Engineer: The target is a DUF3846 domain-containing protein from Bacillales, possibly just one domain of it: MITVLIKHPHEDVAPIQIKDTDDVTRLVGGDFEVLADDRLDGVSLLVNEDLRGVAANNFPVTTDGFLDWVYGPCVFVKADGTSLTDEDMEKIRKYLASHV

The starting antibody Fv, numbered sequentially along each chain, is: VH: QVQLVESGGGVVRPGRSLRLSCAASGFTFSKYEMNWVRQAPGKGLEWVAYISKKGYRIYYRDSVKGRFTISRDDSKNTLYLQMNSLRTEDTAVYYCARAIDRFLTWWGGTKPSDVWGLGTTVTVSS VL: DIVMTQSPLSLSVTPGEPASISCRSSQSLLYNSVYILLDWYLQKPGHSPQLLIYLASNRFSGVPDRFSGSGSGTEYTLKISRVEAEDVGVYYCMQRVKFPYTFGQGTKLEIK

In silico complex, binder last:
């Protein structure tokens, strides 16, 4: 079990425990892809790209140098596969607040 | 039993078009990112294009942008490269390559290519 | 674009002796503070490329343990502890930290 953050559109991030990638698939409503944002080092964003243009816009990202959006739920994980610490969670909250 | 087989290569004059196909078998094609990589005669490997599992993220090397289009048809387990306005410098063997499943880079970014096709030869000459 | 520079470009080795191939990148290959997105491929004569090493140091399935990768930042090395006849071919390093993905020029390994 590891601690991650889930962010739904128009909601604050919430901590949740997951044990494997099947839990992530369930949380984002399907198969997921892994993204990163240049401004959020050491954290990966797990998103369901089938929700692109269908689910609500969640927040903007810069991935591979291109401006884009996260659509629908996003799971934030520590890039090394360990639990997010309180410091990591605060970093993610600051990152999200900078997009308001 | 995992296989990638390219086809559609040939000899064409500059300015013409070719469509390459890459037939996938022995794995669930829709779960894999795909690349095209080419190799000019006597030269090294050169990445050409990338397409994500769902087809929403697509990238090209600059020298082919606007001329080449990568696409996939998951119902046919086939990757495509439409090559328009061909130039002599596009002469190469073209390989399709499967990015490895997320298992090895579960939390990471882009993935290495673990399965390569046999290649199909494109010759552009006047 | 990230430039990948291999050295040497050609290497002739007596069977059973070690070989070492260097790869230098024009910028760091560290992704998300965790992953070094540097791979090594071997292209045997007349064949398609095959994956040897991924993430700088991890051997791909079925690759003999005489192959090892190391390095960080902008400097990377592939070593073969005892070269065998089946190891002949061209070795490529490749970065995938930024598009466009780029390969080194290749290092041709031959047997003396």
């Amino acid at each position: 079990m590891i601690t991650v953050l889930i962010k739904h559109p128009h909601e604050d991030v919430a901590p949740i425990q997951i044990k494997d990638t099947d839990d992530v698939t369930r949380l984002v409503g399907g198969d997921f892809e892994v993204l990163a944002d240049d401004r959020l080092d050491g954290v990966s964003l797990l998103v369901n790209e089938d929700l692109r243009g269908v689910a609500a816009n969640n927040f903007p990202v810069t991935t591979d140098g291109f401006l884009d959006w996260v659509y629908g739920p996003c799971v934030f994980v520590k890039a090394d596969g360990t639990s997010l610490t309180d410091e990591d969670m605060e970093k993610i909250r600051k990152y999200l607040a900078s997009h308001v | 039993q995992v296989q990638l087989v390219e086809s559609g290569g040939g000899v064409v004059r500059p300015g013409r078009s070719l469509r390459l196909s890459c037939a996938a078998s022995g794995f669930t094609f829709s779960k894999y990112e795909m690349n095209w990589v080419r190799q000019a005669p006597g030269k090294g490997l050169e990445w050409v294009a990338y397409i994500s599992k769902k087809g929403y993220r697509i990238y090209y090397r600059d020298s082919v942008k606007g001329r080449f289009t990568i696409s996939r048809d998951d119902s046919k387990n086939t990757l495509y490269l439409q090559m328009n306005s061909l130039r002599t410098e596009d002469t190469a063997v073209y390989y399709c390559a499967r990015a490895i499943d997320r298992f090895l880079t579960w939390w990471g970014g882009t993935k290495p290519s673990d399965v390569w096709g046999l290649g199909t030869t494109v010759t552009v000459s006047s | 674009d990230i430039v990948m520079t291999q050295s040497p470009l050609s290497l002739s080795v007596t069977p059973g002796e070690p070989a070492s191939i260097s790869c230098r990148s024009s910028q760091s290959l560290l992704y998300n503070s965790v992953y070094i997105l540097l791979d090594w491929y071997l292209q045997k004569p007349g064949h398609s490329p095959q994956l040897l090493i991924y993430l700088a140091s991890n051997r791909f399935s079925g690759v003999p343990d005489r192959f090892s990768g190391s390095g960080s930042g902008t400097e990377y090395t592939l070593k073969i502890s005892r070269v065998e006849a089946e190891d002949v071919g061209v070795y490529y390093c490749m970065q995938r930290v930024k598009f466009p993905y780029t390969f080194g020029q290749g290092t041709k390994l031959e047997i003396k």

Analyst: Every structure and outcome here comes from computational prediction rather than measurement.

Engineer: Heavy-chain K54 in CDR-H2 lies against target E49 and forms a salt bridge with D50. Suppose K54->Y is introduced. What happens to predicted binding?

Analyst: It probably weakens greatly. No reliable pose emerges, so I can only infer that the bulky ring fits this acidic patch poorly.

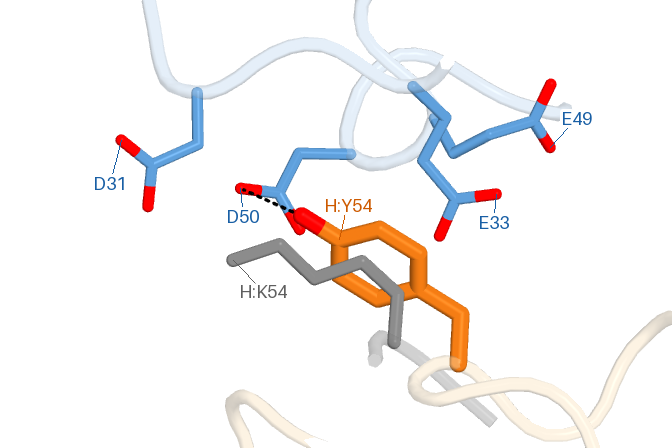
Heavy-chain K54->Y, with the old side chain gray, the new one orange, and target D31, E33, E49 and D50 blue. Only one of the repeated predictions is pictured each time, with dashes for its possible hydrogen bonds; the discussion ignores those that don't recur across predictions.

Engineer: Light-chain Y35 in CDR-L1 has no consistent target contact. With Y35->T, is the antibody predicted to be a poorer binder?

Analyst: No, about as good as before. Threonine makes no lasting contact either, so there is probably little to lose.

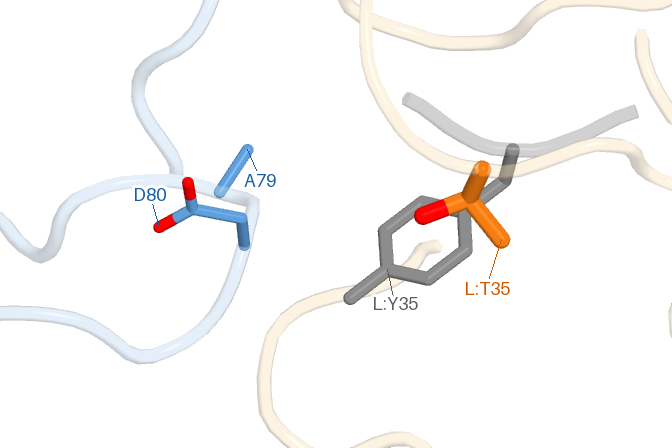
Light-chain Y35->T with target A79 and D80.

Engineer: Heavy-chain K54->N replaces the lysine touching target E49 and D50. Claim: this variant and the incumbent, our best design so far, have about equal predicted binding. True or false?

Analyst: True. Asparagine hydrogen-bonds to the backbone of target E49, though heavy-chain Y56 loses touch with that residue. The salt bridge seems dispensable when a compact polar group takes over.

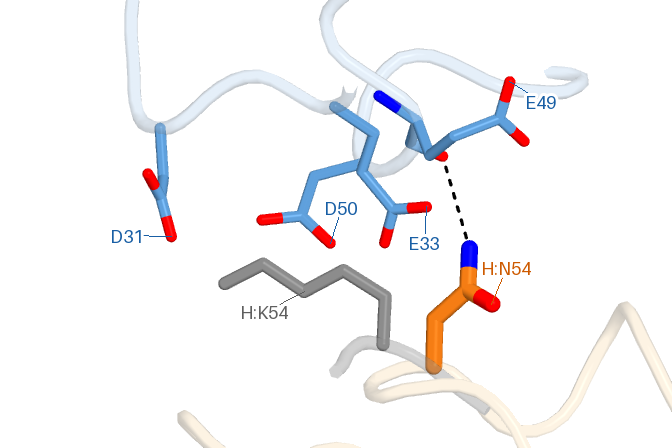
Heavy-chain K54->N with target D31, E33, E49 and D50.

Engineer: Heavy-chain Y56 rests on target E49 and R52, and light-chain S33 hydrogen-bonds to target D41. What happens with heavy-chain Y56->A and light-chain S33->D together?

Analyst: Predicted binding falls sharply, leaving no dependable pose. Removing the ring may cost packing, and aspartate may repel target D41, but the effects cannot be separated.

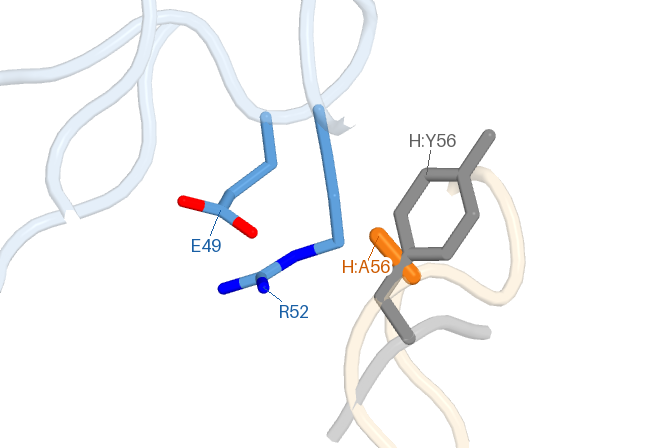
Heavy-chain Y56->A with target E49 and R52.

Engineer: Heavy-chain R57 touches target L35 and forms salt bridges with E49 and D68, close to the target's positive R52. Would R57->D make a poorer binder?

Analyst: Yes, a poorer one in the prediction. Aspartate loses those contacts and sits near target E33, which likely repels it. Heavy-chain Y56 and light-chain F99 also lose contacts, and new CDR-H3 contacts with target D31 and F32 apparently cannot compensate.

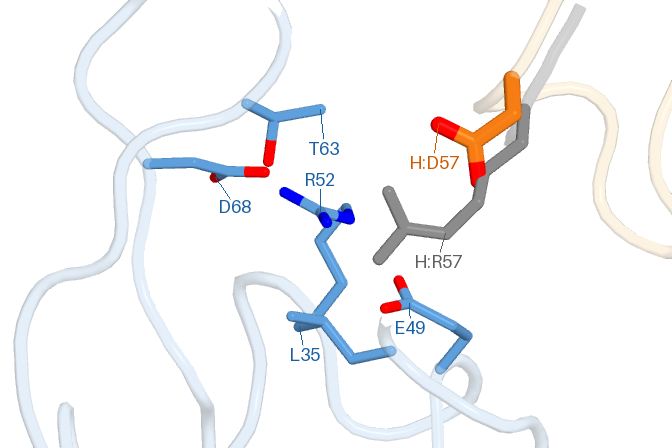
Heavy-chain R57->D with target L35, E49, R52 and D68.

Engineer: In CDR-H3, heavy-chain W106 lies on target T21 and F32, while heavy-chain G108 grazes target V34. Claim: W106->I with G108->P leaves predicted binding about equal. True or false?

Analyst: False; the variant is predicted to bind worse. Neither new residue holds a contact, and heavy-chain W107 takes over target T21 and F32. Lost aromatic surface or a loop stiffened by proline could be responsible.

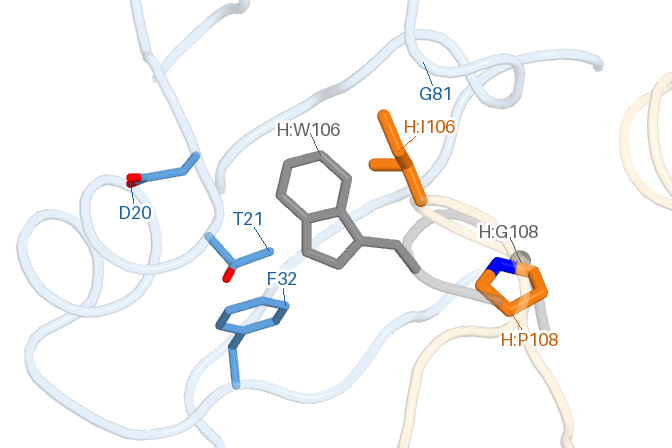
Heavy-chain W106->I and G108->P with target D20, T21, F32 and G81.

Engineer: Suppose light-chain Y35, without a stable target contact, undergoes Y35->F. What happens?

Analyst: Probably little change in modelled binding. Phenylalanine reaches target A79, but that small hydrophobic contact seems to add little.

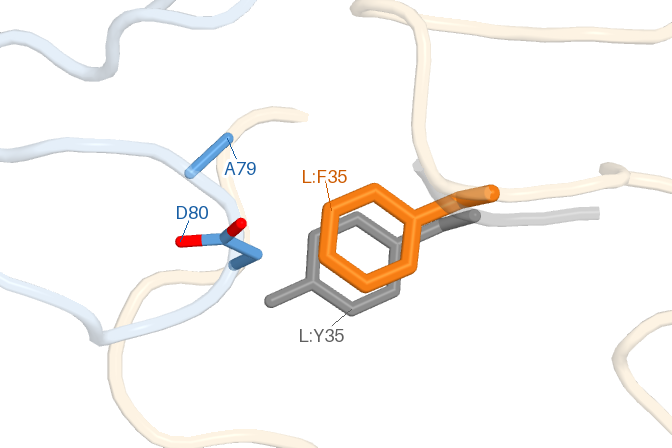
Light-chain Y35->F with target A79 and D80.

Engineer: Neighboring light-chain V34 also lacks a persistent contact. Would V34->W make a poorer binder?

Analyst: Yes, that is the prediction. Tryptophan meets target D80, but heavy-chain W106 loses target T21 and light-chain F99 loses target D64. The large ring may nudge the antibody out of position.

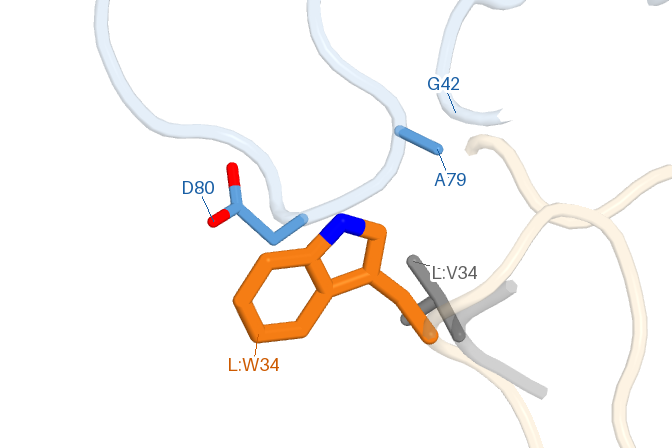
Light-chain V34->W with target G42, A79 and D80.

Engineer: Heavy-chain R102 in CDR-H3 has no regular partner on the target. Claim: R102->T and the incumbent are expected to bind about equally. True or false?

Analyst: True. Threonine finds no partner either, which may explain it. Heavy-chain K54 gains contact with target D31, and light-chain S33 adds a backbone hydrogen bond with target D41, without evident benefit.

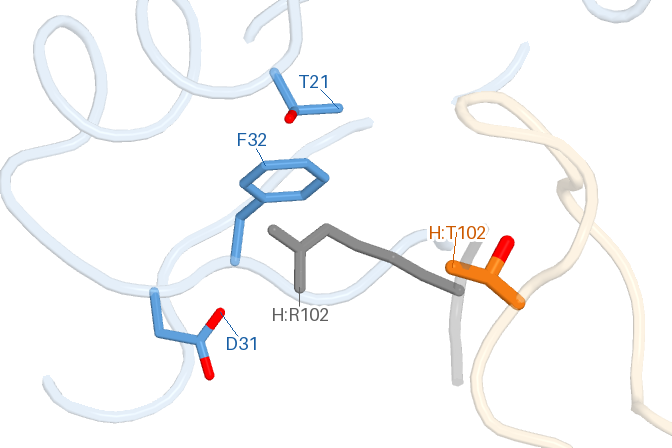
Heavy-chain R102->T with target T21, D31 and F32.

Engineer: Light-chain S33->L removes the hydroxyl that bonds to target D41. What happens to binding?

Analyst: Little change is predicted. Leucine settles against target D41 and G42, perhaps replacing the hydrogen bond with packing, while light-chain F99 leaves target D64.

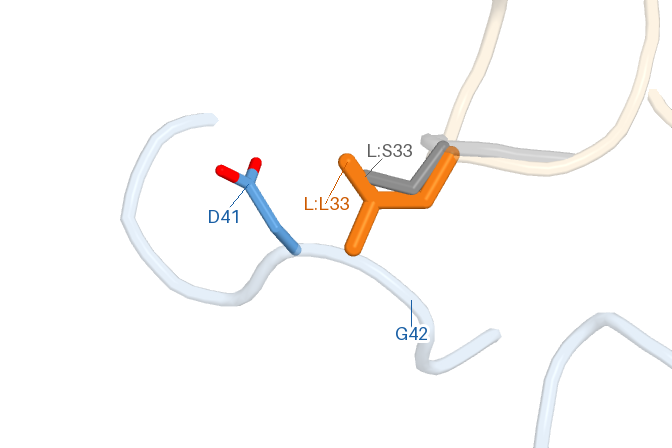
Light-chain S33->L with target D41 and G42.

Engineer: Suppose light-chain V34->S replaces that largely unengaged valine. Is this a poorer binder?

Analyst: No, it is predicted to be about as good. Serine touches target A79 and D80 and hydrogen-bonds to the D80 backbone, while light-chain F99 again loses target D64. A small residue seems easier to accommodate here than tryptophan.

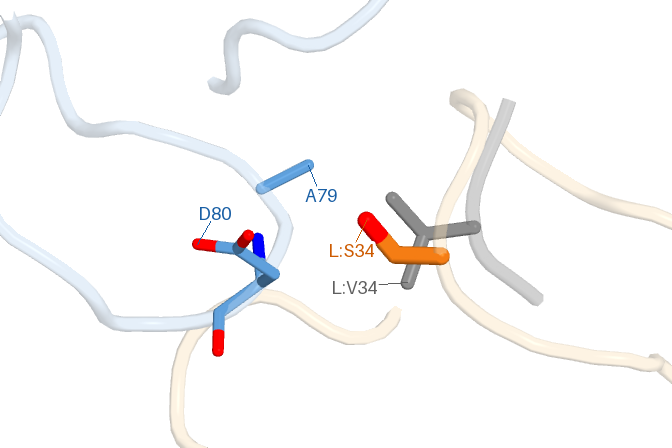
Light-chain V34->S with target A79 and D80.

Engineer: Heavy-chain S52 brushes target E33, and heavy-chain Y56 lies against target E49 and R52. Claim: S52->F with Y56->E matches the incumbent's predicted binding. True or false?

Analyst: False; computed binding is far worse, with no trustworthy pose. Phenylalanine may crowd target E33, or glutamate may repel target E49. Both variants lacking heavy-chain Y56 fare badly, but each carries another mutation.

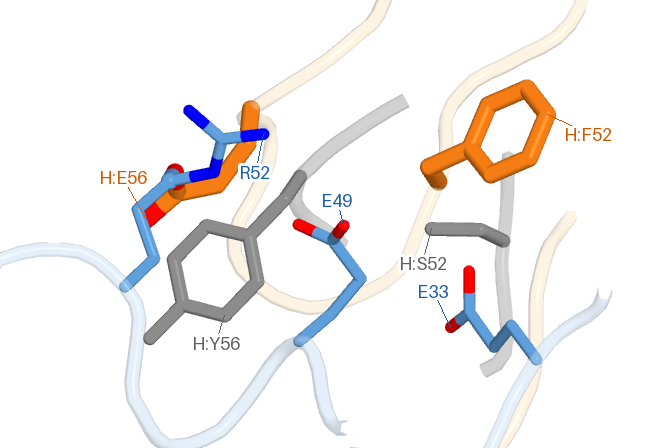
Heavy-chain S52->F and Y56->E with target E33, E49 and R52.

Engineer: Heavy-chain T110 in CDR-H3 makes no sustained target contact. Suppose T110->R is introduced. What happens?

Analyst: Binding is predicted to improve. Arginine forms a salt bridge with target D64, probably because its long, positive side chain spans a gap that threonine cannot. Heavy-chain W106 also gains target V24, and heavy-chain W107 meets target D80 and hydrogen-bonds to the A79 backbone. This variant replaces the starting design as the incumbent.

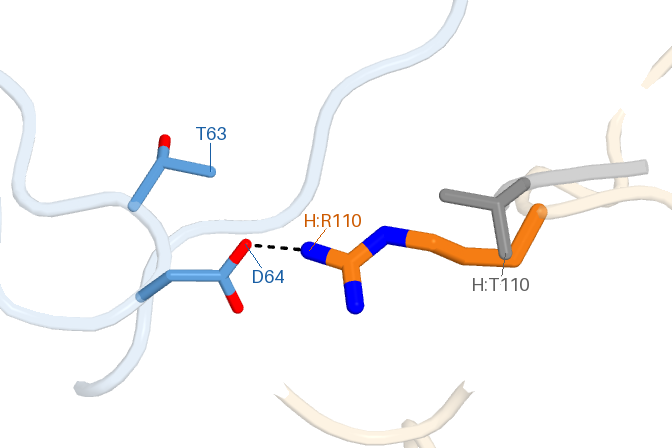
Heavy-chain T110->R with target T63 and D64.

Engineer: Heavy-chain G108 skims target V34. Light-chain N32 now hydrogen-bonds to the target backbone at G42 and V43 and rests against G42 and A79. Would heavy-chain G108->I with light-chain N32->Q make a poorer binder?

Analyst: No, a better one by prediction, and both mutations carry forward. Isoleucine lightly contacts target V34, S44 and A79, while glutamine keeps asparagine's contacts. Heavy-chain R102 gains a salt bridge with target D31 and contact with F32, though light-chain S33 and Y35 lose backbone hydrogen bonds. The loops may seat better, but neither mutation can take the credit alone.

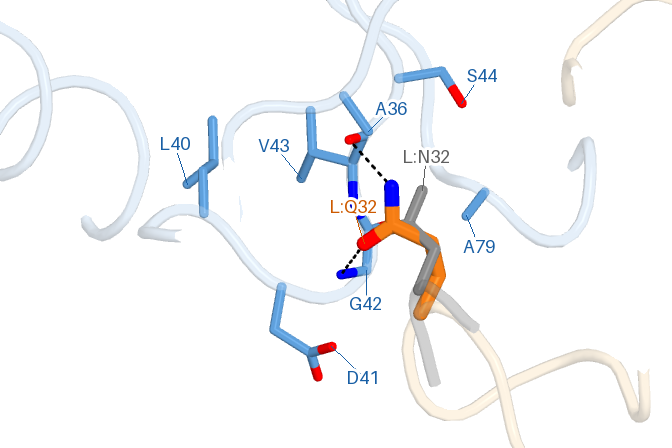
Light-chain N32->Q with target G42, V43, S44 and A79.

Engineer: Light-chain Q32->I removes the amide bonding to the backbone of target G42 and V43. Claim: predicted binding stays about equal to the incumbent's. True or false?

Analyst: False; it is expected to bind worse. Isoleucine touches target A79 and bonds backbone to backbone with G42, but the V43 bond disappears, and heavy-chain Y59 loses packing against target D64. Light-chain S33 and Y35 regain their backbone bonds, which apparently cannot replace the amide.

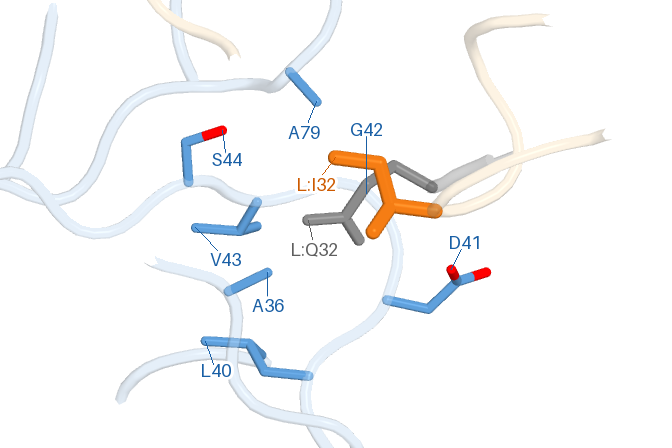
Light-chain Q32->I with target G42, V43, S44 and A79.

Engineer: Heavy-chain R57 contacts target L35 and pairs with E49 and D68. What happens with R57->K?

Analyst: Predicted binding weakens greatly. Lysine keeps the bridge to target D68 and stays near the like-charged R52, but loses E49 and L35. Heavy-chain R102 also lets go of target D31 and F32. Charge alone seems insufficient; arginine's broad end group probably links the acids in a way neither lysine nor aspartate can.

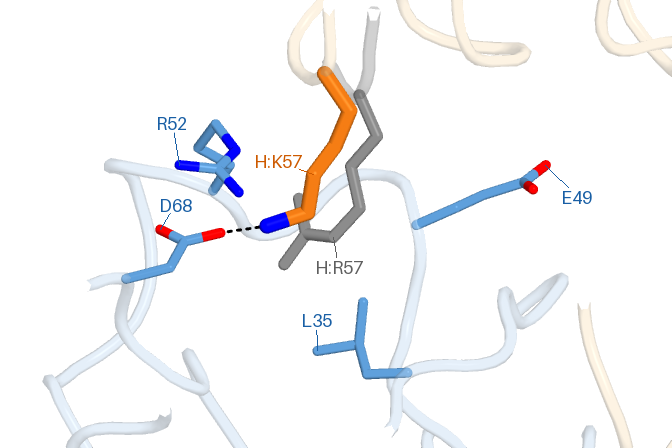
Heavy-chain R57->K with target L35, E49, R52 and D68.

Engineer: Heavy-chain W106 now nestles among target T21, V24, F32 and L46. Would W106->Q make a poorer binder?

Analyst: No, about as good in the prediction. Glutamine retains only target T21, heavy-chain R102 disengages, and heavy-chain W107 loses its bond to target A79. However, W107 moves onto target T21 and V24, and heavy-chain K53 adds a backbone hydrogen bond with target E33, which may compensate.

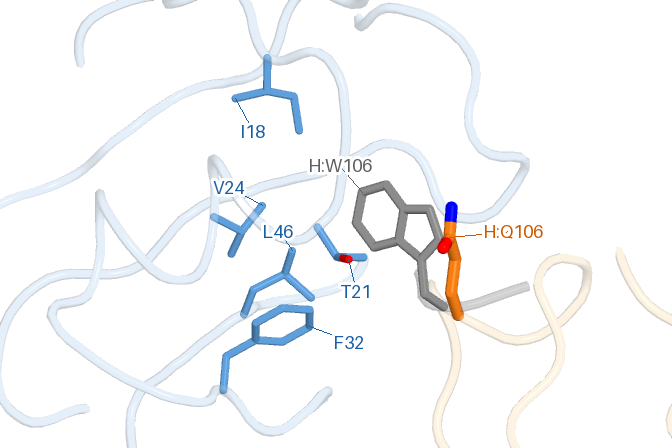
Heavy-chain W106->Q with target T21, V24, F32 and L46.

Engineer: Which design ranks highest overall?

Analyst: The one carrying heavy-chain G108->I and T110->R with light-chain N32->Q. Its interface is confidently modelled, and its predicted binding is far better than the starting design's. Its sequence is: VH: QVQLVESGGGVVRPGRSLRLSCAASGFTFSKYEMNWVRQAPGKGLEWVAYISKKGYRIYYRDSVKGRFTISRDDSKNTLYLQMNSLRTEDTAVYYCARAIDRFLTWWIGRKPSDVWGLGTTVTVSS VL: DIVMTQSPLSLSVTPGEPASISCRSSQSLLYQSVYILLDWYLQKPGHSPQLLIYLASNRFSGVPDRFSGSGSGTEYTLKISRVEAEDVGVYYCMQRVKFPYTFGQGTKLEIK

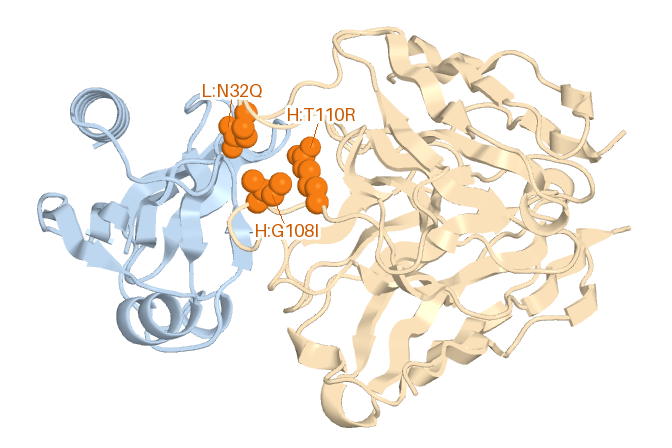
The final complex, with the target pale blue, the binder pale orange and side chains that differ from the start as orange spheres.

Engineer: What does this target want from a binder?

Analyst: The predictions favor arginines placed to reach its acidic residues: heavy-chain R57 for target E49 and D68, and heavy-chain R110 for target D64. They favor an amide at light-chain 32 against the target backbone at G42 and V43, with glutamine there and isoleucine at heavy-chain 108 supported as a pair. Heavy-chain 54 accepts lysine or asparagine, and the ring of heavy-chain Y56 looks worth keeping, though no variant isolates it. Heavy-chain W106 covers the hydrophobic patch around target V24 and F32, yet glutamine is tolerated, perhaps with help from heavy-chain W107.

The predictions disfavor bulky rings at heavy-chain 54 and light-chain 34, aspartate or even lysine at heavy-chain 57, isoleucine at light-chain 32, and heavy-chain W106->I combined with G108->P. Extra contacts at light-chain 33 to 35 bring no predicted gain by themselves.